Interviewer: The target is bacterial 2-amino-4-hydroxy-6-hydroxymethyldihydropteridine pyrophosphokinase.

Target sequence: MAQMVYLGLGSNLGDRARLLKEALAALRREGVEVLRISSVYESAPVGPVKEQPSFLNAVAELHTELEPDALLSLCLGIEGALGRVREKDKGPRTIDLDLLLAGDAILSSSELELPHPALTERAFVLGPLLELSPELADPRDGRPLVEHLARVAPTQPMRRVDDLMLR

Starting binder: MKKKEFQNLIIEVIKILAAILKYLKKNPAKSPSGREAQRKLKKIIKKALRSLFRLILSFWFPSPREAEERKKEEEEQQ

Here is the predicted structure of the unmutated complex.
Amino acid sequence: MAQMVYLGLGSNLGDRARLLKEALAALRREGVEVLRISSVYESAPVGPVKEQPSFLNAVAELHTELEPDALLSLCLGIEGALGRVREKDKGPRTIDLDLLLAGDAILSSSELELPHPALTERAFVLGPLLELSPELADPRDGRPLVEHLARVAPTQPMRRVDDLMLR
Amino acid sequence: MKKKEFQNLIIEVIKILAAILKYLKKNPAKSPSGREAQRKLKKIIKKALRSLFRLILSFWFPSPREAEERKKEEEEQQ
């Protein structure tokens, strides 16, 4: 059965915008319909070393007949392919693809947790997600996600990137 | 006017509109004309939600252009 999935995309290494675009193209080649894509957001690195690039993040609204575990496997494959192409053999992943929500599903297994365990904690997830669908609530407790964004926004700065389109 | 009070008002309106969407999902009209009216209403509400959320985004996560405009306004007031 086809379902609506929100997918988080992030990159902080290499040609970040191109990697995000290539990940979306790879999903489309595998038959996943990309319905909407948020603005791209940029946040400063949070680690002790300030020499690394900032993160770019976005959220995509997907429609797919893949079950969540099959979609996760596809996303892991895409991450591997794009990571290996970037930086040749260097090691750190250049792209992250995270399943955030799949309808109102609540899943907890060794391989997959939905909603994503960090869903309510990160502005770089909540901002782009709610840009697409401000009405979303956490299916676990019915709480509006906009309440969580209001809570974390003061301490998690980021900015929308002008003139960057992922389509 | 107080910026935080305005932000809180916007958030409360978003929550009200979201609750109306939830009500409509749980209570679909039985007639074809009723279902069409609900579909149109959902579109209006979703458009309003996107507009309200874009406003809150400009307060919390302004683009570079929006940030420059806000800095300029603050300088003019001080």
């Amino acid at each position: 059965m086809a379902q609506m999935v929100y997918l988080g995309l992030g990159s902080n290494l290499g040609d970040r915008a191109r990697l995000l675009k290539e990940a979306l193209a790879a999903l489309r080649r595998e038959g996943v319909e990309v319905l909407r894509i948020s603005s791209v957001y940029e946040s400063a690195p949070v680690g002790p070393v300030k020499e690394q690039p900032s993160f770019l993040n976005a959220v995509a609204e997907l429609h797919t007949e893949l079950e969540p575990d099959a979609l996760l496997s596809l996303c892991l494959g895409i991450e591997g392919a794009l990571g290996r192409v970037r930086e040749k053999d260097k090691g750190p992943r250049t792209i992250d693809l995270d399943l955030l929500l799949a309808g109102d599903a609540i899943l907890s297994s060794s391989e997959l947790e939905l909603p994503h365990p960090a869903l309510t904690e990160r502005a770089f997830v909540l901002g782009p997600l709610l840009e697409l669908s401000p009405e979303l609530a956490d299916p676990r407790d019915g709480r509006p996600l906009v309440e969580h964004l209001a809570r974390v926004a003061p301490t998690q700065p980021m900015r929308r990137v002008d003139d960057l389109m992922l389509r | 006017m107080k910026k935080k009070e305005f932000q809180n008002l916007i958030i409360e309106v978003i929550k009200i509109l979201a609750a109306i969407l939830k009500y409509l999902k749980k209570n679909p009209a039985k007639s074809p004309s009723g279902r069409e009216a609900q579909r149109k209403l959902k579109k209006i509400i979703k458009k309003a939600l996107r507009s309200l959320f874009r406003l809150i985004l400009s307060f919390w996560f302004p683009s570079p252009r929006e940030a420059e405009e806000r800095k300029k306004e603050e300088e003019e007031q001080q």

Designer: Every structure and effect here comes from comparing computed predictions, not from measurement.

Interviewer: How do the binder edits R50N and L57W affect recognition of the target?

Designer: Predicted recognition suffers. N50 removes a like-charge pairing with target R36, while W57 keeps target Y41 but trades E131 for G127 and M158. Binder P64 and R65 lose packing, though neither edit can be singled out.

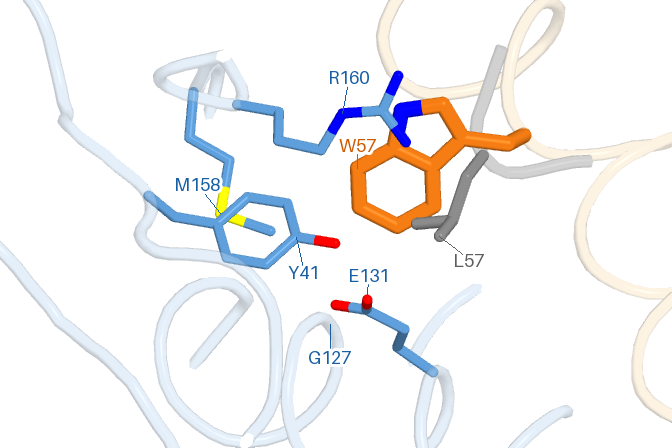
L57W near target Y41, G127, E131 and M158, with the old side chain gray, the new one orange and target residues blue. The close-ups each come from a single predicted structure, whose polar contacts are dashed; the discussion ignores those that don't recur across predictions.

Interviewer: What is the expected outcome of L49Y with W60V?

Designer: Binding is likely much impaired. L49 rested on target P134, and W60 covered target L149, A150 and A153. The candidate cannot be placed reliably on the target, so its contacts explain nothing.

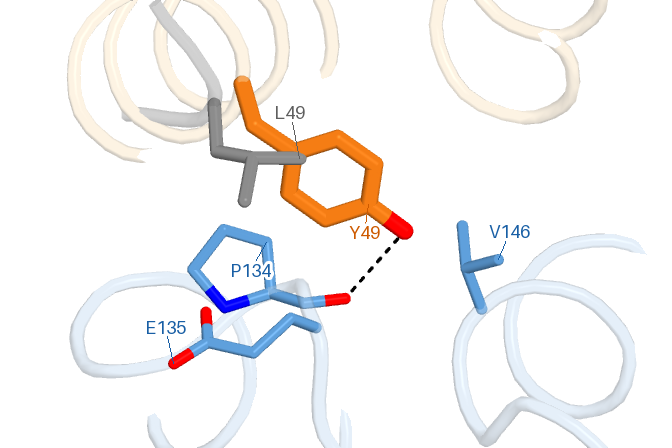
L49Y beside target P134, E135 and V146.

Interviewer: Does L49R disrupt association?

Designer: Yes, severely, in the prediction. R49 gains a salt bridge to target E135, but binder L21 loses E135 and L57 loses target Y41. The long side chain may push the binder out of position.

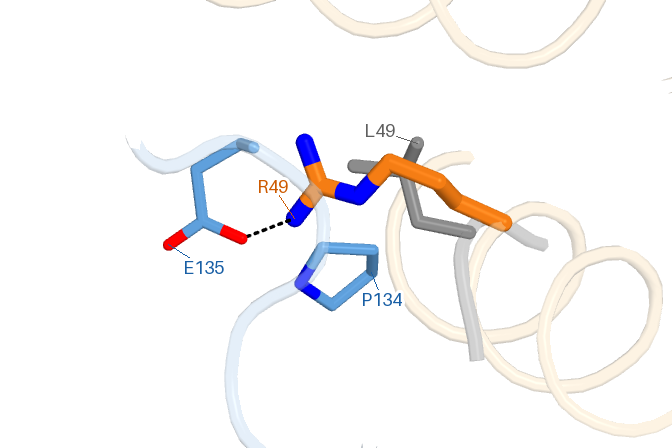
L49R beside target P134 and E135.

Interviewer: Would I10A with W60I strengthen, weaken or preserve binding?

Designer: Weaken it greatly, by this estimate. Position 10 has no lasting contact either way, while I60 only grazes target A153. Losing the broad ring over that hydrophobic patch is the likelier cause, though it isn't isolated.

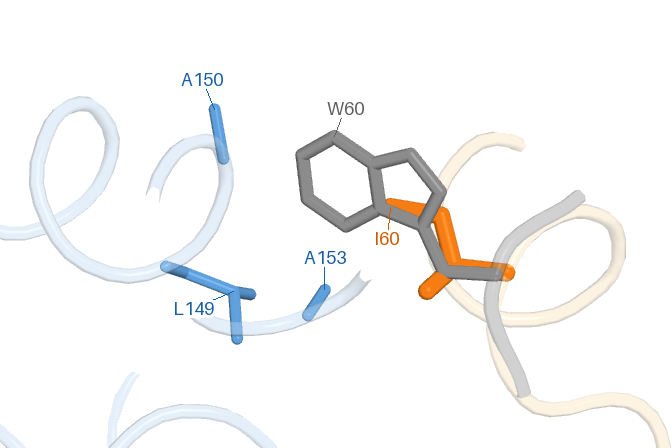
W60I facing target L149, A150 and A153.

Interviewer: What does L52A do to recognition?

Designer: Predicted recognition looks essentially the same. Neither side chain holds on to the target, and the starting design remains the baseline.

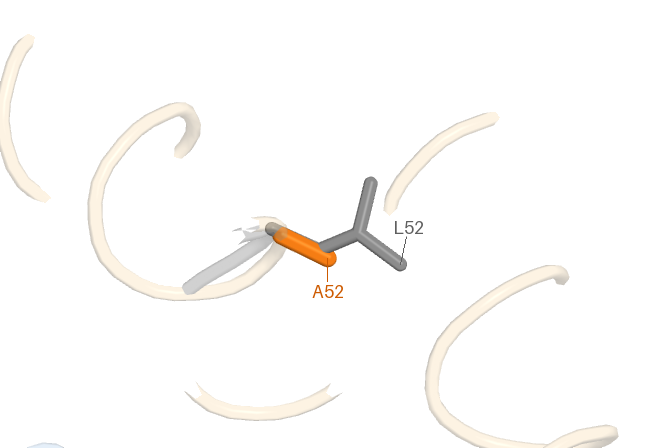
L52A, with no target residue close enough to draw.

Interviewer: What should we expect from A18E with L49F?

Designer: Probably far poorer binding. A18 sat against target E135, where a glutamate brings like charge and hardly makes contact. F49 spreads over target P134 and E135, and binder L21 loses E135. Repulsion, crowding or both could be responsible.

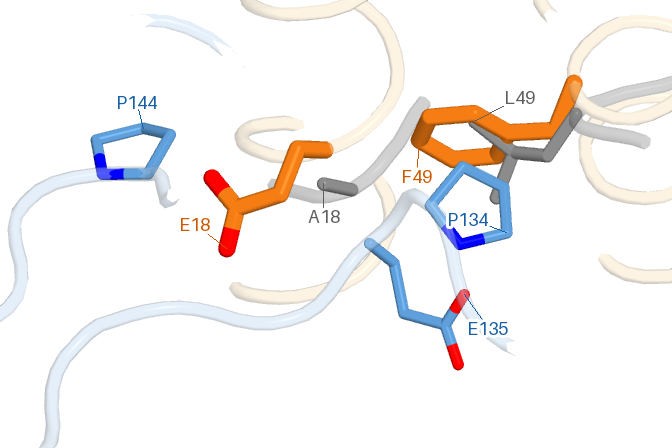
L49F and A18E near target P134, E135 and P144.

Interviewer: Does L49A disrupt association?

Designer: No, association is predicted to improve, making this the baseline. Alanine only brushes target P134, but binder I14 now settles against that proline. Removing bulk plausibly lets the helices sit closer, which fits the poor results with larger residues here.

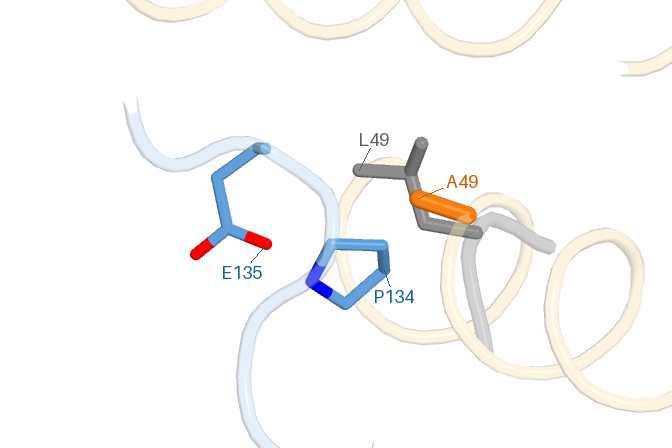
L49A beside target P134 and E135.

Interviewer: What is your best estimate for I14M?

Designer: It weakens predicted binding. Methionine reaches target V146 and gives up P134. A compact, branched side chain seems better suited to the proline.

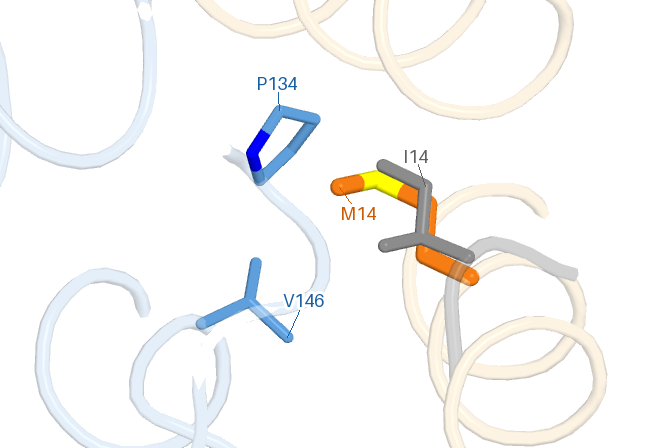
I14M near target P134 and V146.

Interviewer: How does S63N affect recognition?

Designer: Hardly at all, as modelled. Serine's hydrogen bond to target D162 becomes simple packing, and binder R65 loses contacts with target D162 and D163. A new backbone hydrogen bond from binder P62 to target R160 may compensate. The baseline keeps serine.

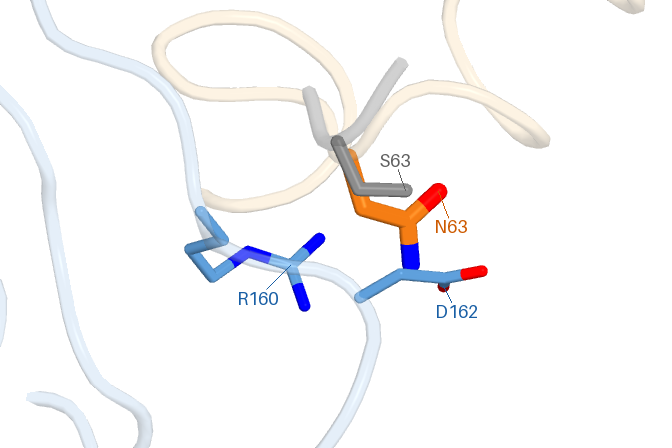
S63N beside target R160 and D162.

Interviewer: And the expected outcome of F53W?

Designer: Likely comparable to the baseline, so it isn't kept. Tryptophan retains target L130, P134, V146 and L149 but loses E131. This mostly hydrophobic patch apparently accepts a larger ring without rewarding it.

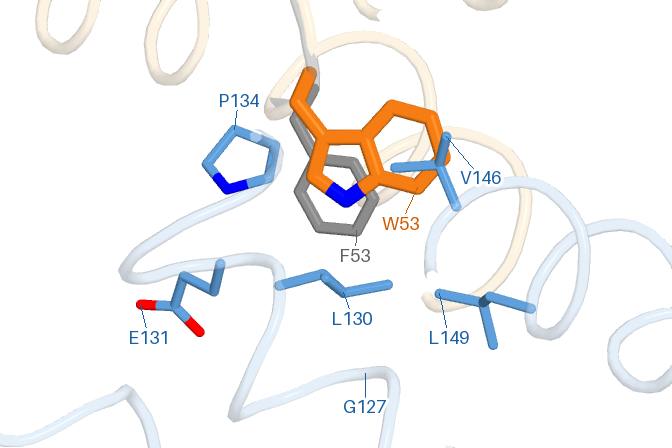
F53W among target L130, E131, P134, V146 and L149.

Interviewer: Does K25M disrupt association?

Designer: No, predicted association is unaffected. The salt bridge to target D104 disappears, and methionine finds no lasting partner, suggesting that the ion pair adds little. K25 stays.

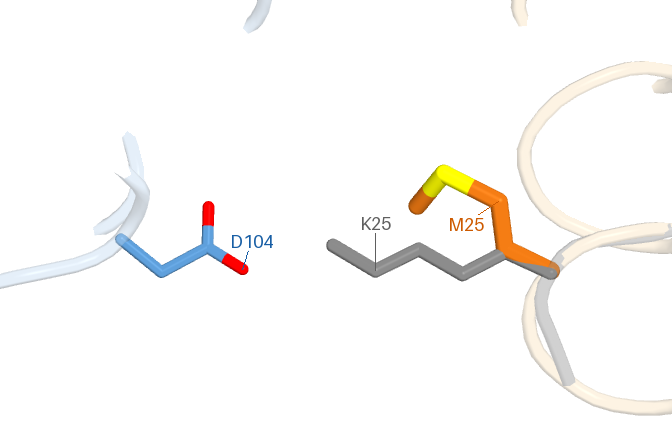
K25M near target D104.

Interviewer: Would F61Q strengthen, weaken or preserve binding?

Designer: Weaken it, by this estimate. The ring, on a binder loop, lay among target A123, L149, A153 and M158. Glutamine instead hydrogen-bonds to the target backbone at M158 and R160, which seemingly cannot repay the lost hydrophobic packing.

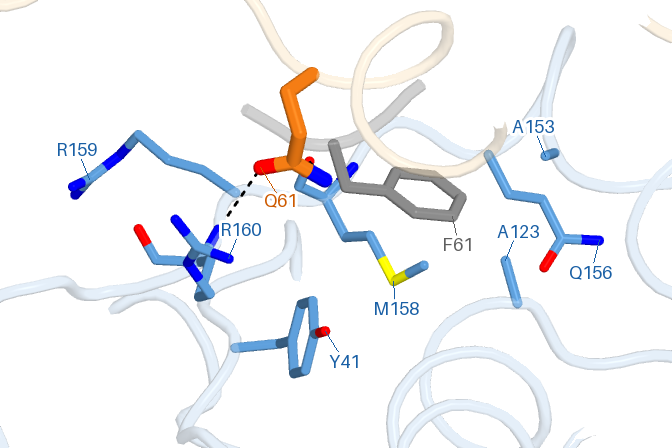
F61Q near target A123, A153, M158, R159 and R160.

Interviewer: What happens to recognition with L57Q and E66R?

Designer: It looks much the same in the prediction. Q57 replaces packing on target Y41 and E131 with hydrogen bonds to both, while R66 forfeits the salt bridge to target R160. Both may be tolerated, or they may cancel. Neither is carried forward.

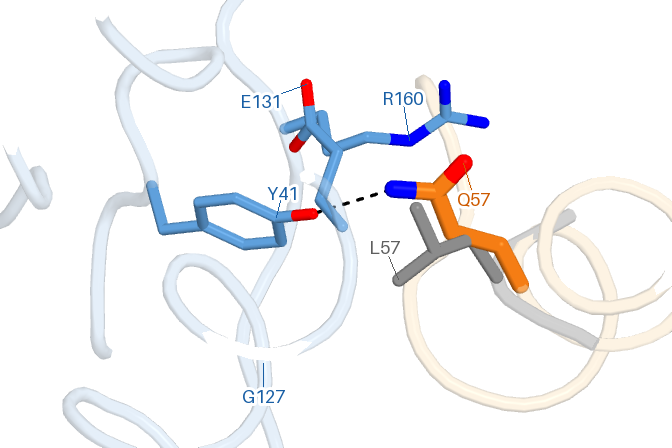
L57Q near target Y41, E131 and R160.

Interviewer: What is expected of A49V with F61W?

Designer: Binding is likely impaired. V49 presses on target P134 and E135, while W61 keeps the ring's old partners and adds target G127 and P157. The extra contacts don't explain the decline. Renewed crowding at 49 could, but W61 may share the blame.

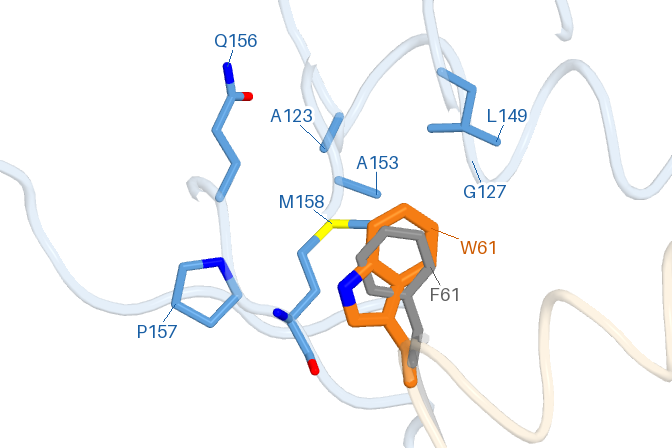
F61W among target A123, G127, L149, A153, P157 and M158.

Interviewer: Does R35K disrupt association?

Designer: No, the prediction is about level. The charge is conserved and neither residue engages the target consistently, so the baseline stands.

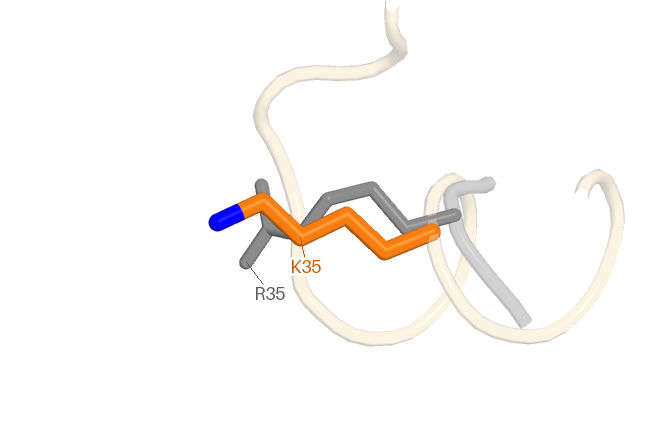
R35K, with no target residue near enough to show.

Interviewer: What is your estimate for R50G with R65A?

Designer: Weaker predicted binding. Glycine removes the like charge near target R36, but loses most contact with P134 and may loosen the helix. A65 abandons the salt bridges to target D162 and D163. Either edit could carry the cost.

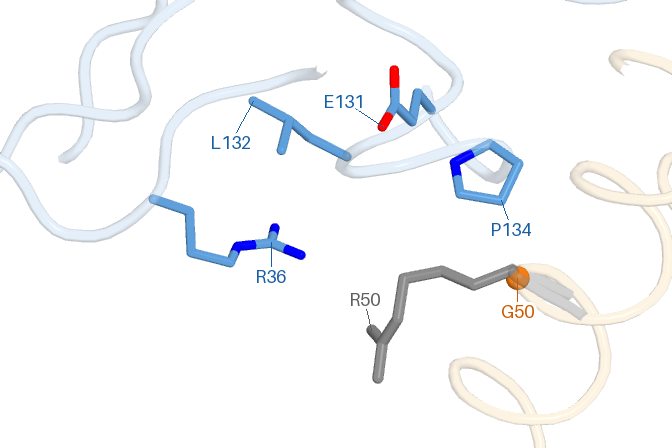
R50G near target R36, E131, L132 and P134.

Interviewer: How do A18Y and F61L affect recognition?

Designer: Predicted recognition suffers badly. Y18 leaves target E135 for A137 and P144, and L61 loses target A123, L149 and A153. Binder I14 and L57 also lose partners, suggesting a wider shift that can't be pinned on one edit.

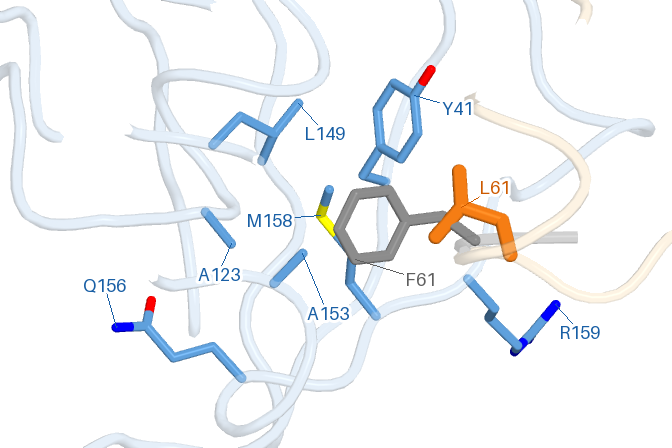
F61L near target Y41, A123, L149, A153, M158 and R159.

Interviewer: What is the expected outcome of I14V with F53M?

Designer: Binding is likely improved, and both edits join the baseline. V14 stays on target P134, while M53 keeps L130, P134 and V146 but releases E131 and L149. Binder F61 gains target Y41 and a backbone hydrogen bond to R160. Slimmer side chains may allow a snugger fit, though the credit can't be divided.

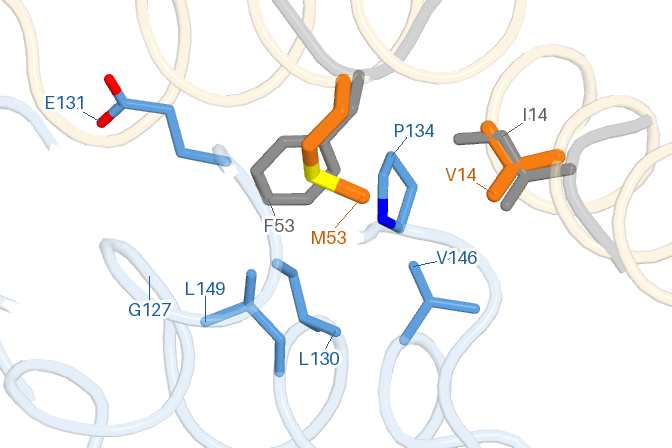
F53M and I14V near target L130, E131, P134, V146 and L149.

Interviewer: Which design comes out best overall?

Designer: The one carrying L49A, I14V and F53M, with a confidently modelled interface and better predicted binding than the start.

Its sequence is: MKKKEFQNLIIEVVKILAAILKYLKKNPAKSPSGREAQRKLKKIIKKAARSLMRLILSFWFPSPREAEERKKEEEEQQ

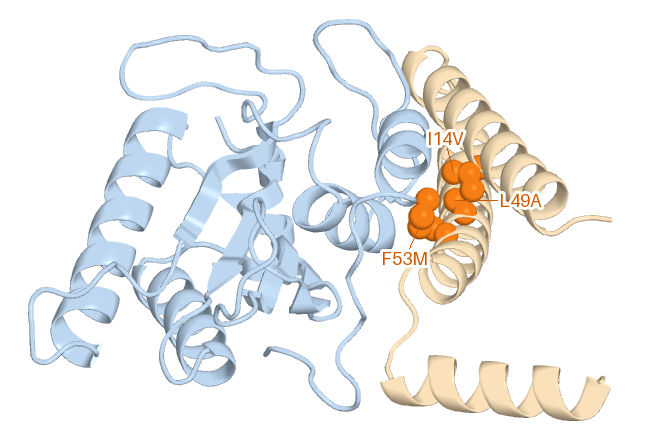
The final complex, with the target pale blue, the binder pale orange and side chains that differ from the start as orange spheres.

Interviewer: So what does this target want from a binder?

Designer: The predictions favor a close fit around target P134 and E135: alanine at binder 49, a compact branched residue at 14, and probably alanine at 18. Position 53 suits a hydrophobic side chain over target L130 and V146, with methionine, alongside V14, faring best. They also favor keeping W60 and F61 on the patch around target L149 and A153. Every candidate replacing either did worse, although only F61Q was tried alone.

Position 57 appears able to meet target E131 through packing or hydrogen bonds. Among the charged contacts, K25 looks dispensable, R65 against target D162 and D163 may be worth keeping, and K15 against target E147 was never varied. The predictions argue against bulk at 49, even when it brings a salt bridge, and against trading the ring at 61 for polar contacts.